Fitting a minibinder to Daphnia L antigen family member 3

The site on this protein, L antigen family member 3 from Daphnia, poses a mixed chemical problem. Its largely helical surface offers aromatic and aliphatic side chains alongside acidic ones, so a binder has to cover greasy patches while leaving charged groups either paired or in water. Every structure and binding change here comes from a computer model judging predicted interfaces, and none is measured.

The target sequence, possibly one domain of the protein, is: MDISSKDSLNCSPVSAELHIPFPSAHLATVAYNSLRVDKEPKRSTTTKVLSLEENILKASFTSGDTRQLRTAVNSFLDLLILVSKAIDEFTPPDFIIKECPLMI

The starting binder, 87 residues long, is: SRRMKRQVRKYLNKMKRLAAKLRREMDAEEEIDEDAEELMYNLMMAIQEVEDALADPEISDEDLMMAHLNAIQNAPKLLVERKRRNQ

Folding the sequences together gives this model.
Amino acid sequence: MDISSKDSLNCSPVSAELHIPFPSAHLATVAYNSLRVDKEPKRSTTTKVLSLEENILKASFTSGDTRQLRTAVNSFLDLLILVSKAIDEFTPPDFIIKECPLMI
Amino acid sequence: SRRMKRQVRKYLNKMKRLAAKLRREMDAEEEIDEDAEELMYNLMMAIQEVEDALADPEISDEDLMMAHLNAIQNAPKLLVERKRRNQ
């Protein structure tokens, strides 16, 4: 019985979780939908899960290989920077300002 | 409101300039990227929806904002796809 080859007795999965705040829930949703088009390499052992919590974009990564995890996270960060810059470039300032400082 | 429409027009024009630049780059490539073509089509449709919203004298600021956010959503999608192709 070849149980050891299936159990991964000496392998622990590695993981990382990123919490990225955006100025509003609308903008977090924009980033989420933009980054969802990300296709994972077919040979990747890394699982990426994106989710939203209000204005927070959450990215969870799990891999059996630290090197692949680091690669996946770095690739995501490169795309996140691209998306964030695009949001900044095209978002009117009035979309972010929600409250008037009337009490001041 | 006039203020919201001015803001949206300004930033939509920026987006239209990016779309035009990307269109020229994509047309110069030998192989067609079907995914990028679909995303460009979606971006141009979203831009048209913002134009239609800007032309509507009864549009609410909220509806105009949502139309513009939908267009913003499509520009990063296209940029992400193109970055992957060039890796």
């Amino acid at each position: 019985m070849d149980i050891s080859s299936k159990d991964s007795l000496n392998c622990s999965p590695v993981s990382a979780e990123l919490h990225i705040p955006f100025p509003s829930a609308h903008l977090a949703t924009v980033a989420y939908n933009s980054l969802r088009v990300d296709k994972e390499p077919k040979r990747s052992t890394t699982t990426k899960v994106l989710s939203l919590e209000e204005n927070i974009l959450k990215a969870s990564f799990t891999s059996g290989d630290t090197r692949q995890l680091r690669t996946a996270v770095n690739s995501f960060l490169d795309l996140l920077i691209l998306v964030s810059k695009a949001i900044d470039e095209f978002t009117p300032p009035d979309f972010i300002i929600k409250e008037c400082p009337l009490m001041i | 409101s006039r203020r919201m429409k001015r803001q949206v027009r300004k930033y939509l024009n920026k987006m239209k300039r990016l779309a035009a630049k990307l269109r020229r780059e994509m047309d110069a490539e030998e192989e067609i990227d079907e995914d990028a073509e679909e995303l460009m089509y979606n971006l141009m449709m979203a831009i048209q929806e913002v134009e239609d919203a800007l032309a509507d004298p009864e549009i609410s600021d909220e509806d105009l904002m949502m139309a513009h956010l939908n267009a913003i959503q499509n520009a990063p999608k296209l940029l992400v796809e193109r970055k992957r192709r060039n890796q």

The binder touches the target through its first and third helices. Helix 1 lies along the target stretch from Glu89 to Phe95. Helix 3 runs from target His26 and Phe95, past Phe90, toward Leu79 and Leu82. Each step makes replacements in the parent, the best binder so far, and is compared with it.

Step 1 changes Gln7 to Met and Leu69 to Pro, and computed binding goes down sharply. In the parent, Gln7 rests on target Pro92, Pro93 and Asp94, while Leu69 lies against target His26 and Phe95. The variant has no reliable placement, so its contacts are unknown. Proline lacks a backbone NH and may disrupt helix 3, though Met7 could share the blame.

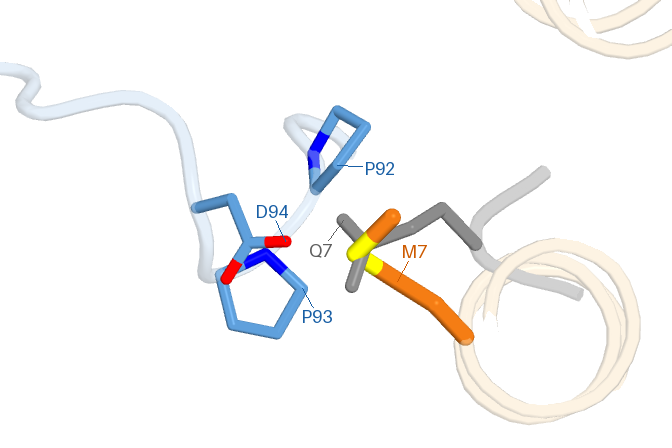
Gln7 to Met beside target Pro92, Pro93 and Asp94, with the old side chain gray, the new one orange and target residues blue. Dashes in these pictures mark polar contacts in a single prediction; the text goes by what most predictions agree on, which may be fewer bonds.

Step 2, Leu69 to Ile with Val80 to Asn, is predicted to bind far more weakly, and the model cannot settle on a complex. Isoleucine branches next to the backbone and may fit target His26 and Phe95 poorly. Asparagine puts a polar amide where valine touched target Val37 and Leu79. Either could be costly.

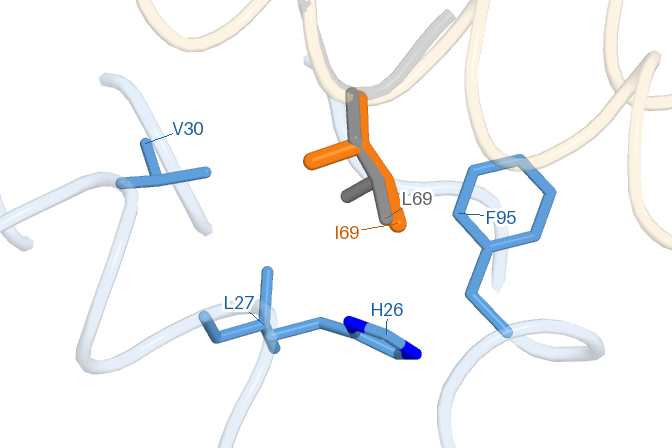
Leu69 to Ile, laid onto the parent's pose, with target His26, Leu27, Val30 and Phe95.

With Tyr11 to Arg and Arg85 to Lys, step 3 leaves computed binding about level. Tyr11 spreads across the target from Glu89 to Pro93. Arginine still lies on Phe90, Thr91 and Pro92 and adds hydrogen bonds to the target backbone at Asp88 and Glu89, plausibly an even trade. Binder position 85 has no lasting contact in either form. The starting design remains the parent.

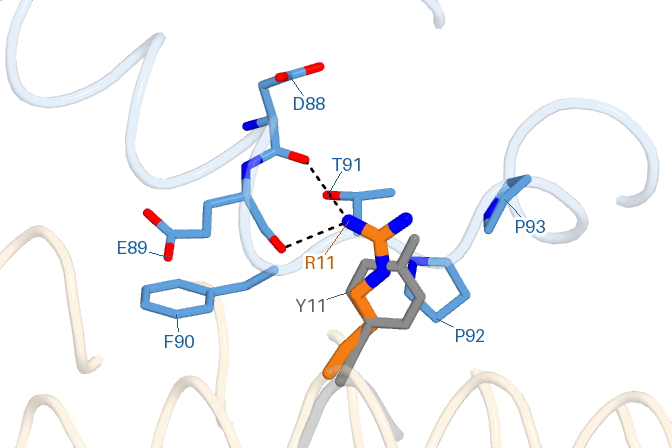
Tyr11 to Arg against target residues Asp88 through Pro93.

Step 4 replaces Asp35 with Gln and Ala75 with Glu, and the result is far inferior by the score, with no dependable pose. Asp35, in helix 2, has no steady partner on the target, whereas Ala75 sits against target Phe90. Crowding a carboxylate against that ring is the likelier cause.

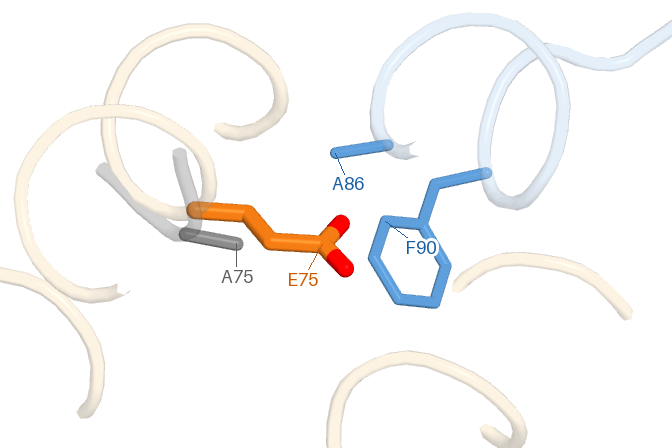
Ala75 to Glu, laid onto the parent's pose, near target Ala86 and Phe90.

Met15 to His and Leu18 to Ile make up step 5, which is predicted to bind worse. Both helix 1 positions touch target Phe90 before and after, but a polar ring and a differently branched chain may cover it less well. Elsewhere, binder Lys14 loses its salt bridge to target Glu89, and binder Ile72 loses touch with target Ile87.

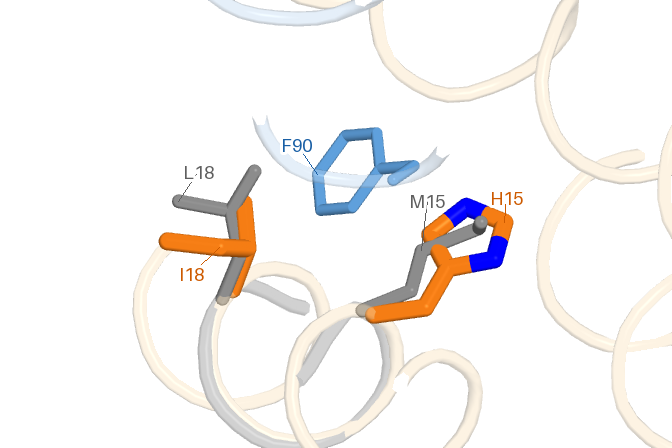
Met15 to His and Leu18 to Ile around target Phe90.

In step 6, Lys14 to Leu and Pro76 to Leu, computed binding goes up. Leu14 stays on target Phe90 but gives up the salt bridge to Glu89. Pro76 touched target Val83 and Ala86, whereas Leu76 reaches Ser34, Ala86 and Ile87. Leucine probably fills this mostly nonpolar space better and lets helix 3 regain a backbone hydrogen bond, although the step does not separate the two replacements. Both carry forward in the new parent.

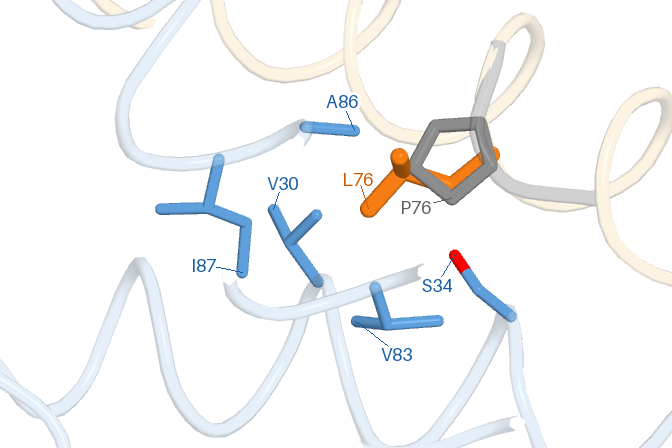
Pro76 to Leu among target Val30, Ser34, Val83, Ala86 and Ile87.

Step 7 pairs Leu69 to Ile with Arg84 to Ile and is much less likely to bind, by the model, which finds no convincing pose. In this parent, Leu69 touches target His26, Val30 and Phe95, and Arg84 forms a salt bridge with target Asp38 that isoleucine cannot make. Ile69 has now accompanied a large drop twice, which makes it suspect without isolating it.

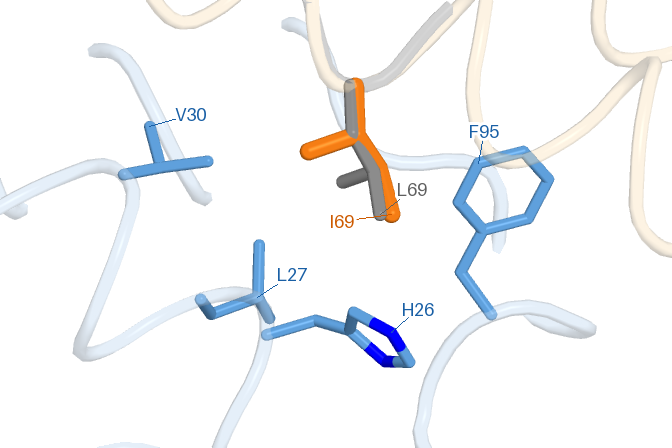
Leu69 to Ile in step 7, superimposed on the parent's pose, beside target His26, Leu27, Val30 and Phe95.

Gln7 to Met and Leu18 to Phe, in step 8, send computed binding far down and leave the placement uncertain. Methionine removes the amide lying near target Pro92 and Asp94, and phenylalanine may be too bulky where leucine met target Phe90. Met7 also appeared in step 1, again with a plausible accomplice.

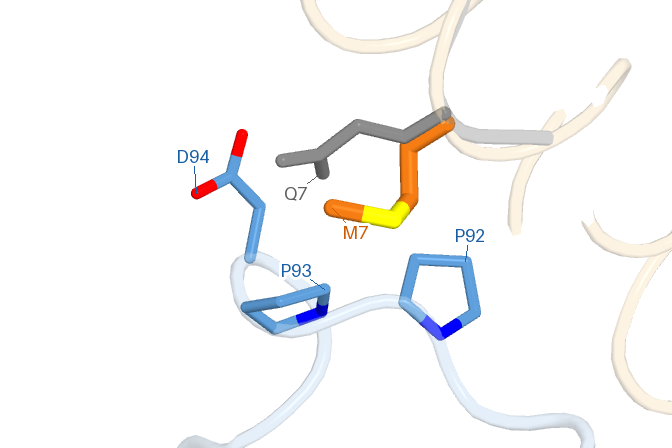
Gln7 to Met, laid onto the parent's pose, by target Pro92, Pro93 and Asp94.

Step 9 brings Leu79 to Tyr and Glu81 to Gln, and is predicted to bind about as well as the parent. Leucine only grazes target Leu82 and Ala86, while tyrosine rests fully on them. Binder position 81 just brushes target Val37 either way. Binder Gln73 and Lys77 lose their contacts with target Ser34, perhaps cancelling the gain. Neither replacement is kept.

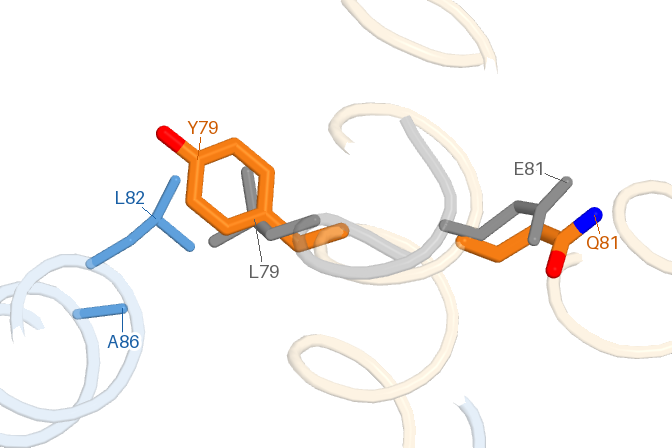
Leu79 to Tyr and Glu81 to Gln, with target Leu82 and Ala86.

Step 10, Glu62 to Leu with Lys83 to Ile, is predicted to bind far worse and yields no trustworthy complex. Glu62 has no regular target contact. Lys83 stretches over target Leu79 and Leu82 toward Asp78, and a short, uncharged isoleucine probably cannot serve both the greasy and the acidic neighbors.

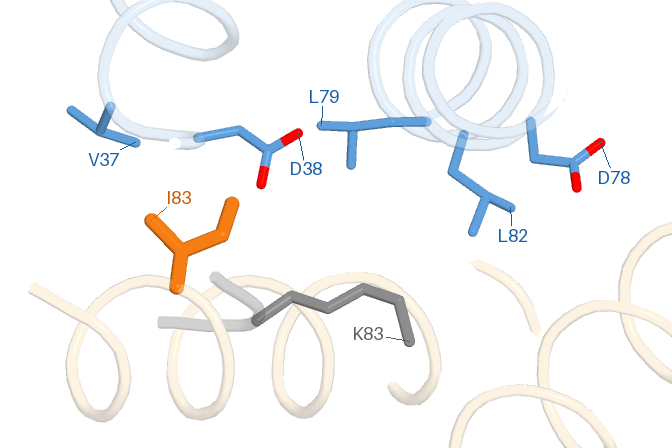
Lys83 to Ile near target Asp38, Asp78, Leu79 and Leu82.

After Leu76 to Lys and Arg84 to His in step 11, computed binding goes down steeply, again without a settled pose. Lysine would bring a charge to where leucine meets target Ser34, Ala86 and Ile87. Histidine, shorter than arginine and mostly neutral, is unlikely to hold the salt bridge to target Asp38.

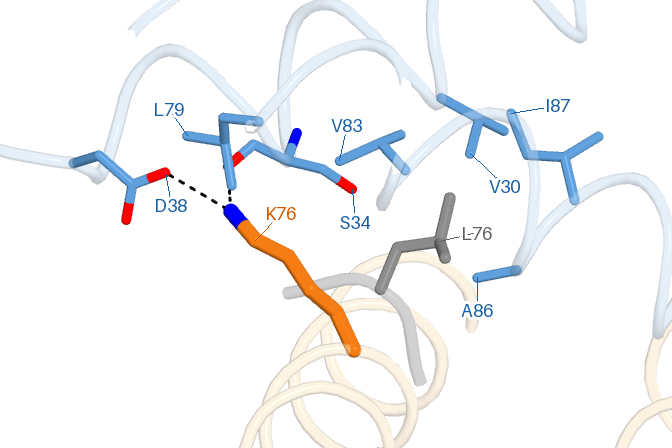
Leu76 to Lys amid target Ser34, Val83, Ala86 and Ile87.

Step 12 changes Leu14 back to Lys and Glu29 to Asp, and the variant is predicted to bind more tightly. Leucine touched only target Phe90. Lysine keeps that contact, restores the salt bridge to target Glu89 and hydrogen bonds to its backbone. Binder residue 29 lies in a loop with no steady target contact, so Lys14 is the more plausible source of the gain. This becomes the parent, with Leu76 and Asp29.

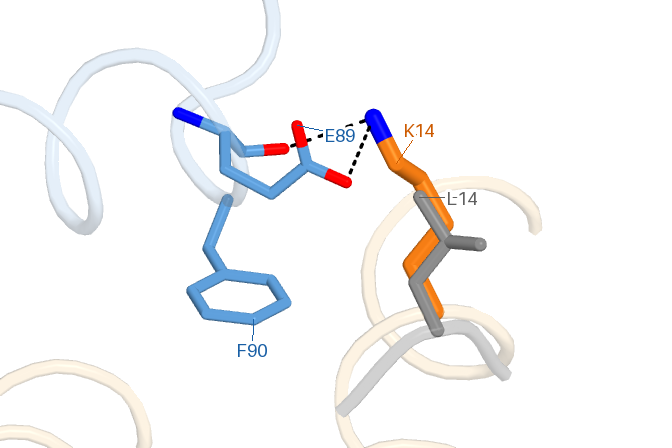
Leu14 to Lys beside target Glu89 and Phe90.

Lys14 to Ser and Leu76 to Ile leave step 13 roughly tied by the score. Serine touches target Phe90 but not Glu89. Isoleucine retains target Ser34, Val83 and Ala86 and loses Ile87. A new hydrogen bond from binder Gln7 to target Asp94 may compensate, but the Glu89 salt bridge appears dispensable. The parent stays.

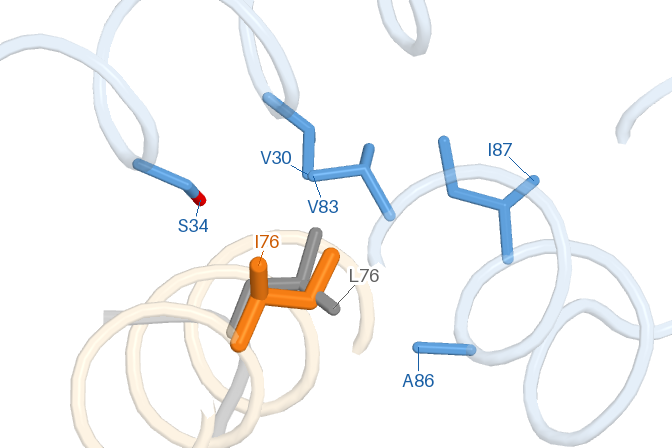
Leu76 to Ile with target Val30, Ser34, Val83, Ala86 and Ile87.

Step 14 takes Lys14 to Tyr and Val80 to Leu, with little change in computed binding. Tyrosine keeps target Phe90 and drops Glu89. Valine touched only target Leu79, while leucine also reaches Ser34, Leu35, Leu82 and Val83, though binder Leu76 loses target Ala86. Gains and losses may balance, and the variant is set aside.

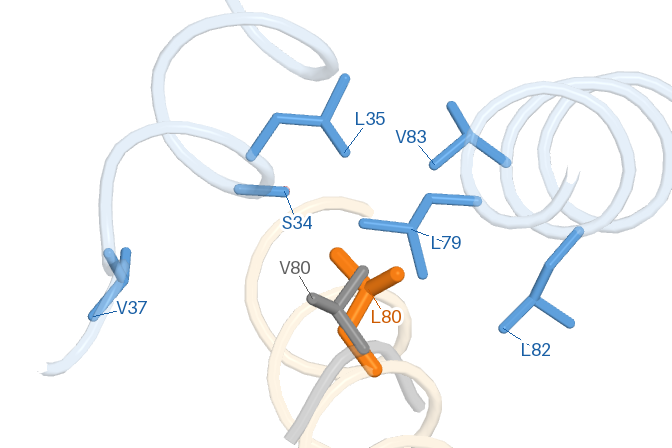
Val80 to Leu among target Ser34, Leu35, Val37, Leu79, Leu82 and Val83.

For step 15, Val8 to Ile and Ile72 to Leu, the predicted binding is essentially unchanged. Binder position 8 stays on target Phe95, and position 72 swaps target Phe90 and Thr91 for Val30. Both positions seem to accept a similar aliphatic side chain. The parent is retained.

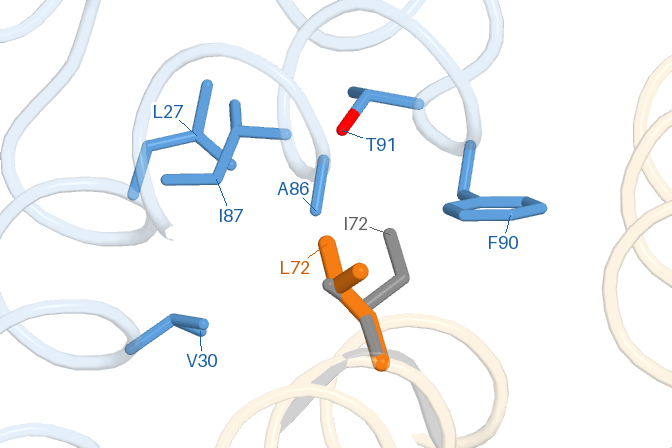
Ile72 to Leu with target Val30, Ile87, Phe90 and Thr91.

Step 16, Gln7 to Trp with Tyr11 to Val, is predicted to bind more weakly. Valine keeps only target Phe90 from tyrosine's broad footprint. Tryptophan leaves target Asp94 and covers Phe90 through Pro93, but binder Met4 and Val8 come off target Phe95, and binder Lys14 loses its hydrogen bond to the Glu89 backbone. Shifting the bulk along helix 1 may unseat it.

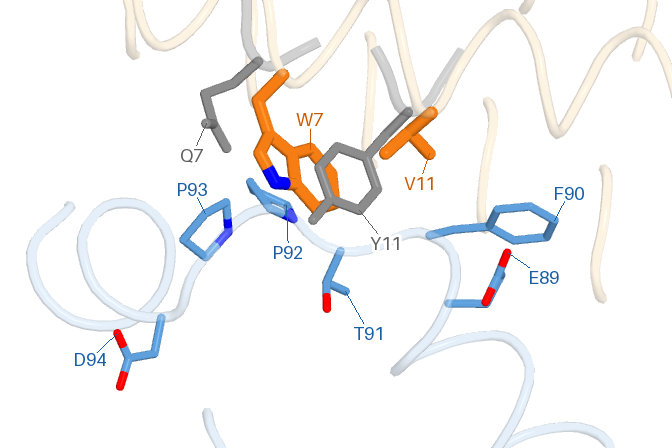
Gln7 to Trp and Tyr11 to Val along target residues Glu89 through Asp94.

The best design is the step 12 parent, which differs from the start only by Pro76 to Leu and Glu29 to Asp. It has a confidently modelled interface and is predicted to bind far better than the start. Leu76, the only one of the two with steady target contacts, is the probable reason.

Its sequence is: SRRMKRQVRKYLNKMKRLAAKLRREMDADEEIDEDAEELMYNLMMAIQEVEDALADPEISDEDLMMAHLNAIQNALKLLVERKRRNQ

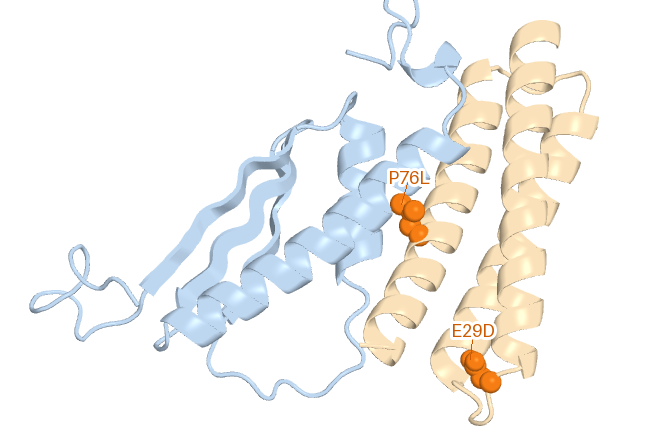
The whole final complex, with the target pale blue, the binder pale orange and the side chains that differ from the start as orange spheres.

For this target, the predictions favor nonpolar cover for its Phe90 and Phe95. Binder Tyr11, Met15, Leu18 and Ile72 surround the first, Met4, Val8, Met65 and Leu69 surround the second, and His68 touches Phe95 while hydrogen bonding to the Phe90 backbone. On the binder, position 11 seems to need a large side chain, position 69 is safest as leucine, and position 76 suits leucine or isoleucine against target Val83 and Ala86. Binder Gln73 hydrogen bonds to target Asn33 and Ser34. Around the edge, the favored design sets binder Arg3, Lys14, Lys83 and Arg84 against target Asp94, Glu89, Asp78 and Asp38, though position 14 looks flexible. With the caution that every replacement came in a pair, the predictions argue against proline within helix 3, charge at binder positions 75 and 76, methionine at 7, a polar residue at 80, and shortening the basic side chains at 83 and 84.